Nanobody design against 50S ribosomal protein L11 methyltransferase

This site on the 50S ribosomal protein L11 methyltransferase of Lactobacillales is chemically mixed. Acidic and basic side chains lie among glycine-containing loops and scattered hydrophobic residues, and a binder must compensate for the water it strips from each polar group. All structures and binding effects here are computed, and none is measured.

The target sequence, possibly one domain of the protein: HPLRVSRFLTIVPKWEHYTPQQPDELVLTLDPGMAFGTDTHPTTQLMLSLLESLVRGGETMIDVGTGSGILAIAAERLGVSQILATDVDEIAVKNAQANIALNPVSHITVKA

The starting nanobody, 112 residues long: EVQLVESGGGLVQAGGSLRLSCVASGIDLSIYVNAWYRQPPGNERDWVATIRATRTRYADSVKGRFTVSRDNAKNTLYLQMNSLEPEDTATYYCWDSPNNIWGQGTLVTVSS

The two are predicted to dock like this:
Amino acid sequence: HPLRVSRFLTIVPKWEHYTPQQPDELVLTLDPGMAFGTDTHPTTQLMLSLLESLVRGGETMIDVGTGSGILAIAAERLGVSQILATDVDEIAVKNAQANIALNPVSHITVKA
Amino acid sequence: EVQLVESGGGLVQAGGSLRLSCVASGIDLSIYVNAWYRQPPGNERDWVATIRATRTRYADSVKGRFTVSRDNAKNTLYLQMNSLEPEDTATYYCWDSPNNIWGQGTLVTVSS
């Protein structure tokens, strides 16, 4: 099921069809594999809400321990101009790259 | 082939108003995030305002005096600047999220 993180952010599994309920609603599409539970964790939701309140547009960002890539994806959708997403776990790097491909983003670099 | 062109800058007396325009070509401004920044002489580029869909945000120093808007039919971003102060003197730049590009800038000089 889609998860509304805030009035303006919604996490949707890649196989679901979801229509935004507001014109400024951002839909973040993720593969719900092993990482889906982590992406719905309250800590992740809090970080997404903070990101939503802090991004101004045009800044750069480093996302250390990116995991599924969800914060980096959200950041670009909110207006961050360039993101370096890092994780020491090669499985996390591959998952982040796969999730990035599901979203309309192009300014994220993922490194191990 | 993607270009942002700012215009509308000039010399204005304190208390006056100006409207800046940023015309986009090769891209569609309506889809993503657009922002205005300004660079005072000899200083770093500072954030001024951001528009995302229907939501606008402003730097504290311009809140209540500046209004950002977008005309999707003309593919143009606007900045209405009222109650101008000498501290508003700067080169003003527009920025576009999907392409991470900046315009060439338009100079605003506010005389006391």

Numbering is sequential along each chain and follows no antibody scheme. Each step changes the incumbent, the best design so far. The first incumbent is the starting nanobody, which has no reliably modelled pose.

Step 1. T50D likely makes the nanobody a looser binder than the incumbent. The change puts a carboxylate in place of a small neutral side chain in CDR2. Neither version docks convincingly, so contacts cannot explain the difference. Thr50 stays.

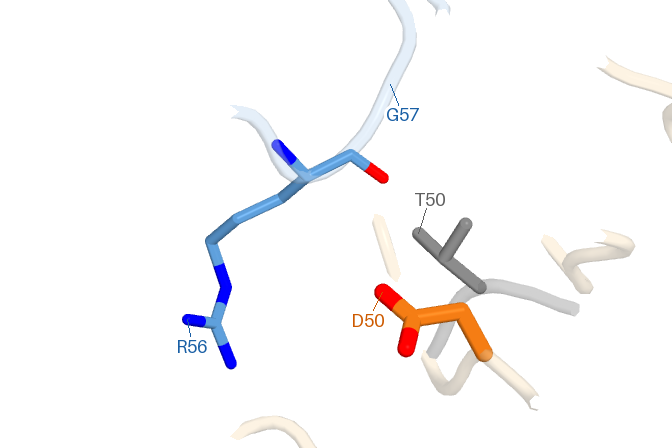
T50D near target Arg56 and Gly57, with the old side chain gray, the new one orange and target residues blue. Dashes in these pictures mark polar contacts in a single prediction; the text follows the consensus of the predictions, so the two can differ.

Step 2. Checked in silico, W95S looks like a downgrade. It trades a large aromatic ring at the base of CDR3 for a small hydroxyl side chain. Losing that surface may matter, but with both poses uncertain no particular contact can be blamed. Trp95 stays.

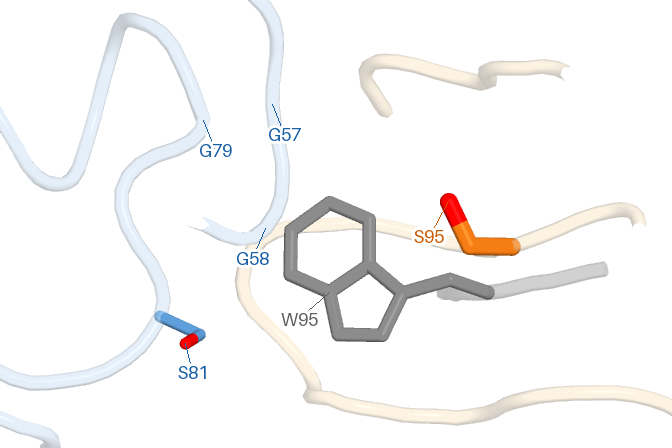
W95S with target Gly57, Gly58, Gly79 and Ser81.

Step 3. Predicted affinity for the R52Q variant goes up. The nanobody now has a credible pose, in which Gln52 of CDR2 hydrogen-bonds to the backbone of target Arg77. A neutral amide plausibly fits here better than a long cation approaching another arginine. This variant becomes the incumbent.

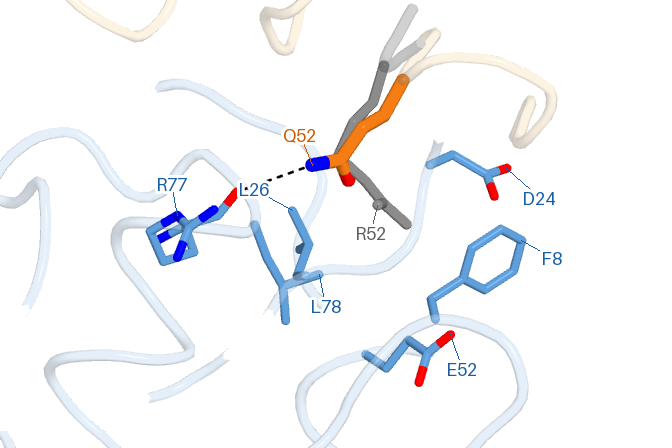
R52Q with target Phe8, Asp24, Leu26, Glu52, Arg77 and Leu78.

Step 4. A35V+T54S+R55N+S97D points to a large loss of predicted affinity. In the incumbent, Thr54 hydrogen-bonds to target Asp24, while Arg55 lies against target Phe8 and Glu52 and bonds to the Glu52 backbone. Ala35 and Ser97 only graze the target. The variant has no dependable pose. Asparagine may be too short to replace Arg55, but no change is tested alone. All are dropped.

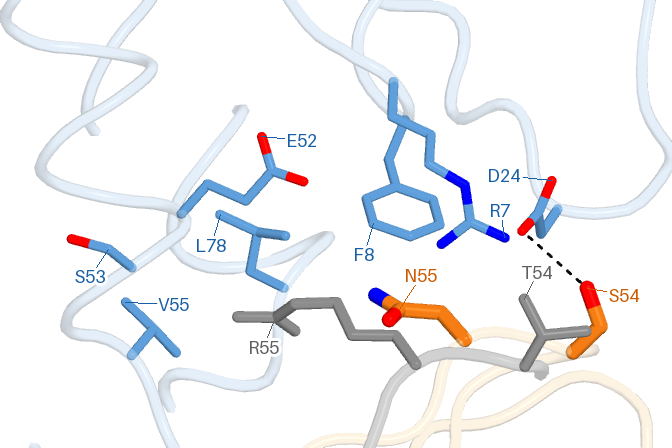
R55N+T54S with target Arg7, Phe8, Asp24 and Glu52.

Step 5. Given V33A+T54S+R55K+R57K, the model expects greatly diminished binding. The incumbent's Val33, in CDR1, rests on target Leu78 and Gly79. Its Arg57 bonds to the backbone of target Ser53 and Val55 and leans on Leu54. These changes keep both positive charges and the hydroxyl, yet the pose dissolves, which suggests that side-chain shape matters somewhere in the set. The incumbent stands.

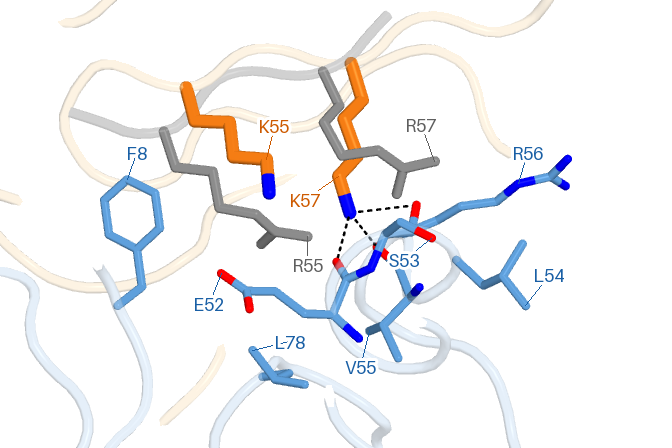
R57K+R55K with target Phe8, Glu52, Ser53, Leu54 and Val55.

Step 6. As a result of V33K+T54S+R55F+R57G, much predicted affinity is lost. No clear pose remains. Lys33 brings a charge to the nonpolar contact with target Leu78, while Phe55 and Gly57 lack the side-chain donors that engaged the target backbone. Any of these could contribute, as could Ser54, and none is kept.

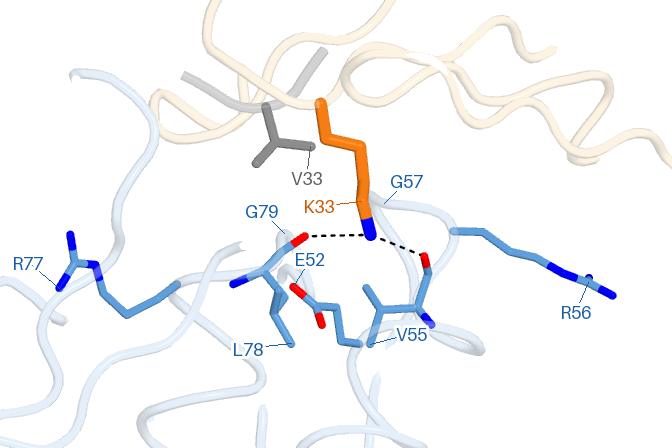
V33K with target Arg77, Leu78 and Gly79.

Step 7. I31L+R57K likely makes a tighter binder than the incumbent. Binder position 31 has no consistent target contact before or after. Lys57 gives up arginine's packing on target Leu54, keeps the bonds to the Ser53 and Val55 backbone, and adds one to the Glu52 backbone. Its compact ammonium group may suit the carbonyls exposed where this helix ends, although an indirect effect of Leu31 is possible. Both changes carry forward.

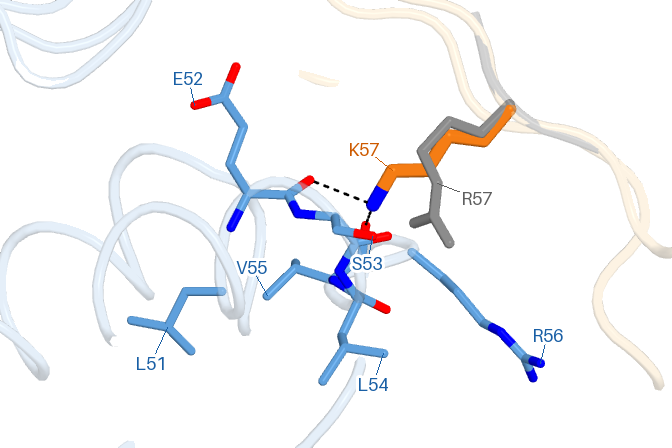
R57K with target Glu52, Ser53, Leu54 and Val55.

Step 8. In silico, T50F looks like a downgrade. Thr50 both contacts target Arg56 and hydrogen-bonds to its backbone, whereas Phe50 keeps only the packing. Elsewhere in the binder, Trp47 gains a bond to that backbone and Trp95 reaches target Ser81. These gains apparently do not make up for the lost hydroxyl in this background, so Thr50 stays.

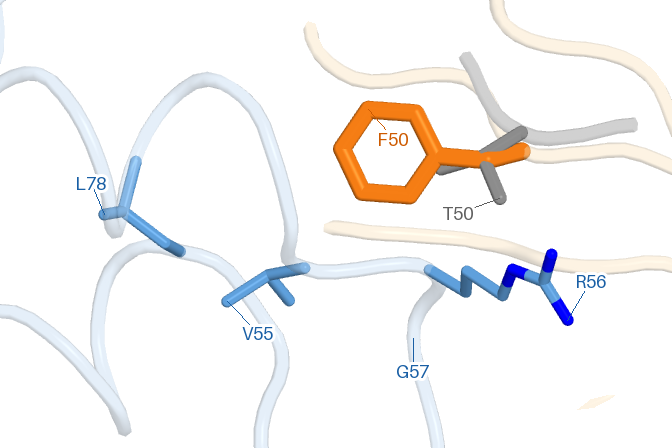
T50F with target Val55, Arg56, Gly57 and Leu78.

Step 9. Predicted affinity for A35E+Q52I+R55Y+S97Y falls sharply. The variant cannot be placed with confidence. Ile52 has no amide to offer the backbone of target Arg77, and Tyr55 replaces the arginine bonded to the Glu52 backbone. Glu35 and Tyr97 add bulk where small residues just brushed target Arg56 and Gly79. Lost bonds and crowding are both plausible causes, and the incumbent stands.

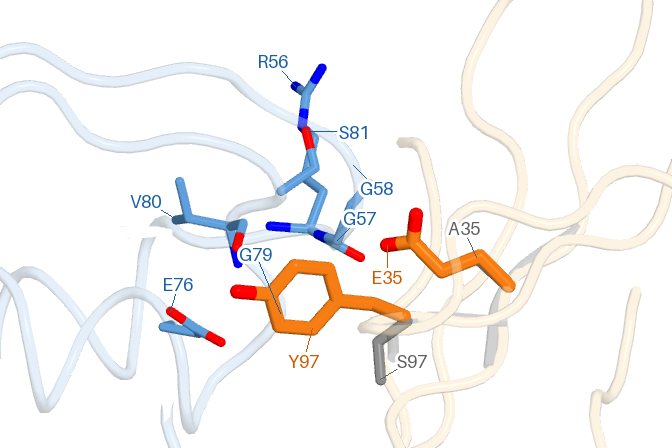
S97Y+A35E, laid onto the earlier design's pose, with target Arg56, Gly57, Gly79 and Ser81.

Step 10. Q52R+A53G+K57R+P98R is flagged for a probable large affinity loss. The pose again becomes uncertain. The set restores the arginines replaced in steps 3 and 7, removes the Ala53 methyl that rested on target Asp24, and replaces a proline that skimmed target His107. Step 3 makes Arg52 a reasonable suspect, though perhaps not the only one. Nothing carries forward.

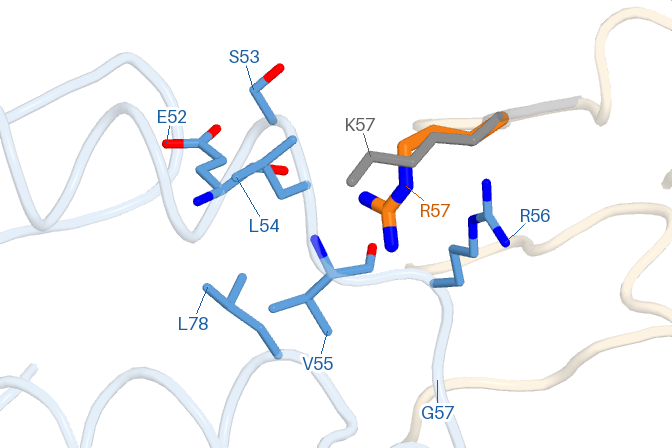
K57R, laid onto the earlier design's pose, with target Glu52, Ser53, Leu54 and Val55.

Step 11. With V33P+T50F+A53E+P98R, the model expects greatly improved binding. Pro33 keeps the contact with target Leu78 and Gly79. Phe50 forgoes threonine's hydrogen bond but covers target Gly57 as well as Arg56, and the Trp47 and Trp95 gains of step 8 return. The Arg98 backbone hydrogen-bonds to target His107, perhaps helped by the amide hydrogen that proline lacks. Glu53 sits against target Asp24, a pairing of like charges that offers no obvious explanation for the gain. Since T50F alone fared worse, its value may depend on its neighbors, or the other changes may outweigh it. The whole set enters the incumbent.

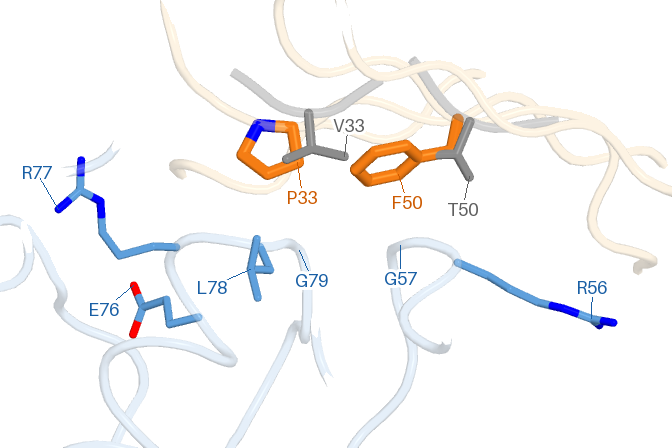
V33P+T50F with target Arg56, Gly57, Leu78 and Gly79.

Step 12. As a result of F50V, predicted affinity is lost. Valine still touches target Arg56 but no longer reaches Gly57. The binder's Arg55 exchanges its bond to the target Glu52 backbone for one to the Leu78 backbone, while Gln52 picks up target Leu26 and Thr54 bonds to target Arg7. The smaller side chain seems to let CDR2 settle less favorably despite those new contacts. Phe50 stays.

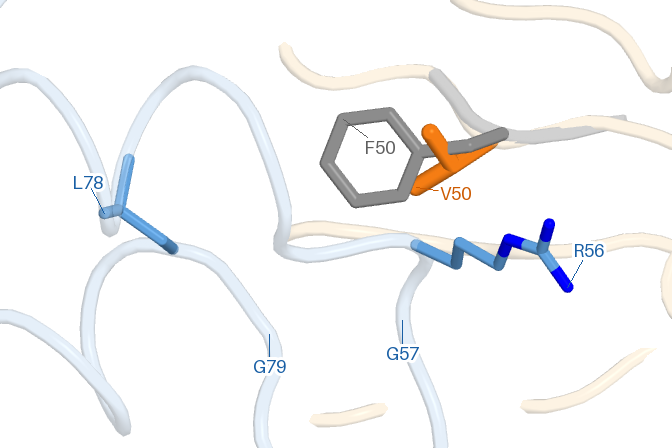
F50V with target Arg56, Gly57, Leu78 and Gly79.

Step 13. F50Y likely loosens binding relative to the incumbent. Tyrosine preserves the packing on target Arg56 and Gly57 and adds a hydrogen bond to the Leu78 backbone. The binder's Gln52, however, loses its bond to the target Arg77 backbone, while it and Glu53 gain contact with target Leu26 and Pro23, respectively. Accommodating the hydroxyl may cost a more useful bond nearby. Phe50 is retained.

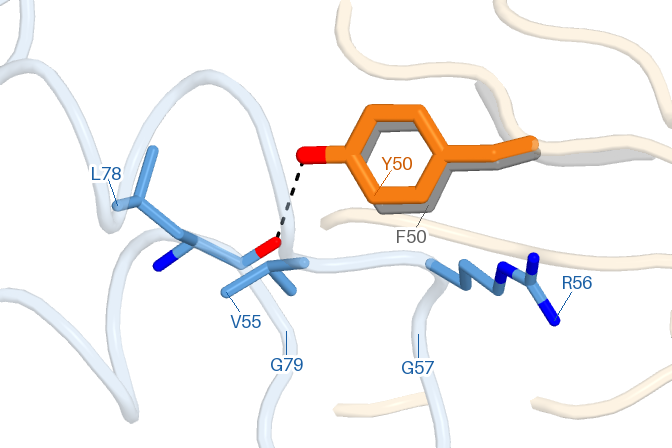
F50Y with target Arg56, Gly57 and Leu78.

Step 14. Checked in silico, F50K+R55Y+K57N+N100Y looks like a major downgrade. No trustworthy pose survives. Lys50 puts a cation where a ring covered target Arg56, and Tyr55 and Asn57 remove the cations that bonded to the backbone around target Glu52. Tyr100 enlarges a residue that lightly touched target Ser81, Gln82 and His107. The effects cannot be separated, and the set is dropped.

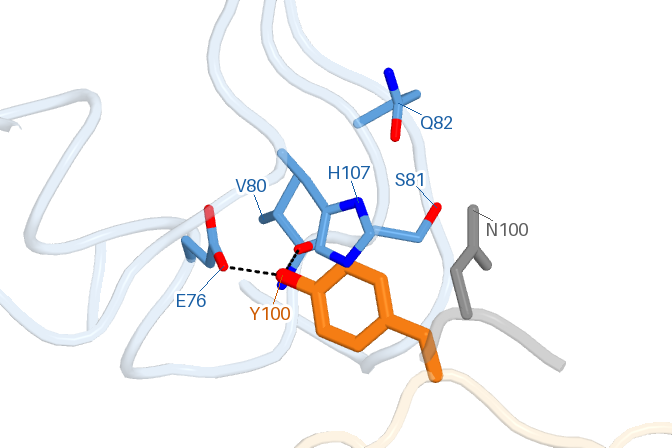
N100Y with target Ser81, Gln82 and His107.

Step 15. Predicted affinity for P33V+Q52R+K57R+R98P drops steeply. Each change restores a starting residue, and the pose is again unresolved. The reversions replace the side chains bonded to the target backbone at Arg77 and around Ser53, and disturb the contacts with target Leu78 and His107. As in step 10, the return of Arg52 may account for part of the loss. The incumbent stands.

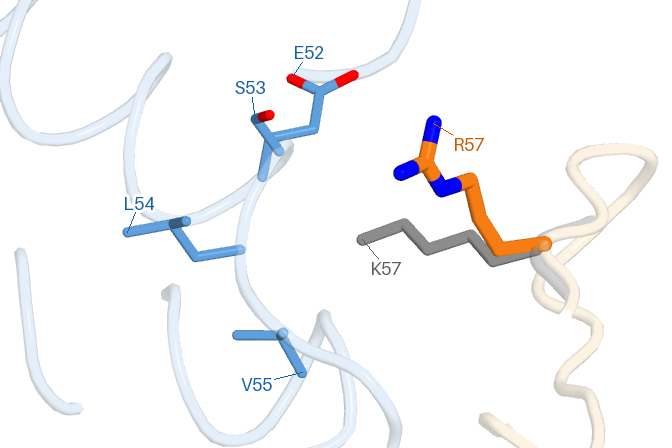
K57R, laid onto the earlier design's pose, with target Glu52, Ser53, Leu54 and Val55.

Step 16. F50I+R55Y raises a flag for a large predicted loss of affinity. Isoleucine removes the flat ring over target Arg56 and Gly57, and tyrosine replaces the arginine that spanned target Phe8 and the Glu52 backbone. Valine at binder position 50 still allowed a pose, whereas this variant has no convincing one. That casts suspicion on Tyr55 without isolating it. Neither change is kept.

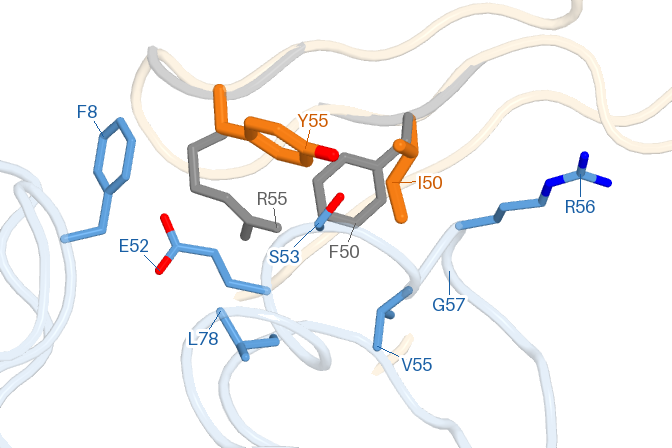
R55Y+F50I, laid onto the earlier design's pose, with target Phe8, Glu52, Arg56 and Gly57.

Step 17. Given P33M+S97Y+R98N+N100S, the model expects much weaker binding. The variant finds no settled pose. In the incumbent, Pro33 fits against target Leu78 and Gly79, and Ser97 and Arg98 both bond to target His107 through their backbones. The new residues could form such bonds in principle, so crowding by Met33 or Tyr97, or a reshaped CDR3, may be responsible. The set is dropped.

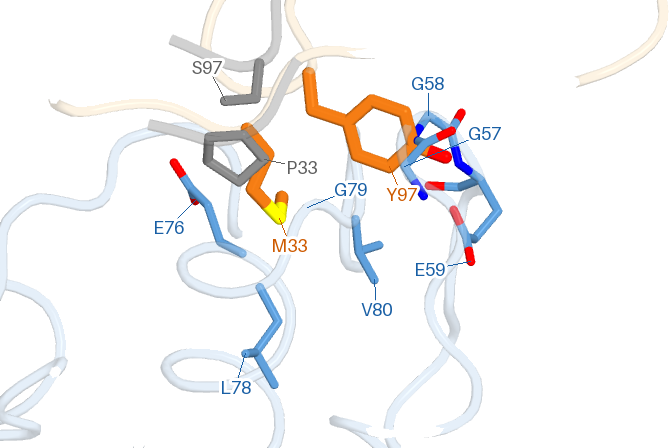
P33M+S97Y, laid onto the earlier design's pose, with target Gly57, Gly58, Leu78 and Gly79.

The best design overall comes from step 11 and carries I31L+V33P+T50F+R52Q+A53E+R57K+P98R. Its predicted binding is far better than that of the start, and its modelled interface is moderately confident.

The final sequence: EVQLVESGGGLVQAGGSLRLSCVASGIDLSLYPNAWYRQPPGNERDWVAFIQETRTKYADSVKGRFTVSRDNAKNTLYLQMNSLEPEDTATYYCWDSRNNIWGQGTLVTVSS

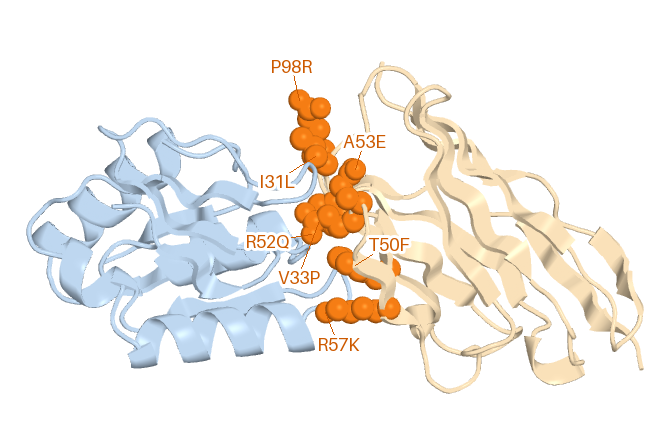
The final complex, with the target pale blue, the binder pale orange and side chains that differ from the start as orange spheres.

The predictions favor a binder that offers hydrogen-bond donors to the target's exposed backbone. In CDR2, that means a neutral Gln52 for target Arg77, Lys57 for target Glu52, Ser53 and Val55, and Arg55 for target Glu52, with packing on Phe8. Gln52 has the most direct support. Every variant replacing Arg55 loses its pose, though always alongside other changes. The binder's Thr54 adds a hydroxyl for target Asp24, and framework Trp47 and Tyr37 bond to the backbone of target Arg56 and Gly57, respectively.

Over the target's glycine-containing loops, the predictions favor close nonpolar packing. Compact Pro33 meets target Leu78 and Gly79, and broad Trp95 covers target Gly57, Gly58, Gly79 and Ser81. Phe50 lies over target Arg56 and Gly57 and outperforms valine and tyrosine in the final background, though it trails threonine in an earlier one. In CDR3, the backbone at positions 97 and 98 should remain free to engage target His107.

The predictions argue against arginine at binder position 52, shrinking Trp95 to serine and, more tentatively, aspartate at 50, replacing Arg55 or adding bulk at 97. They also suggest that a new hydrogen bond is of doubtful value when an existing one is lost with it.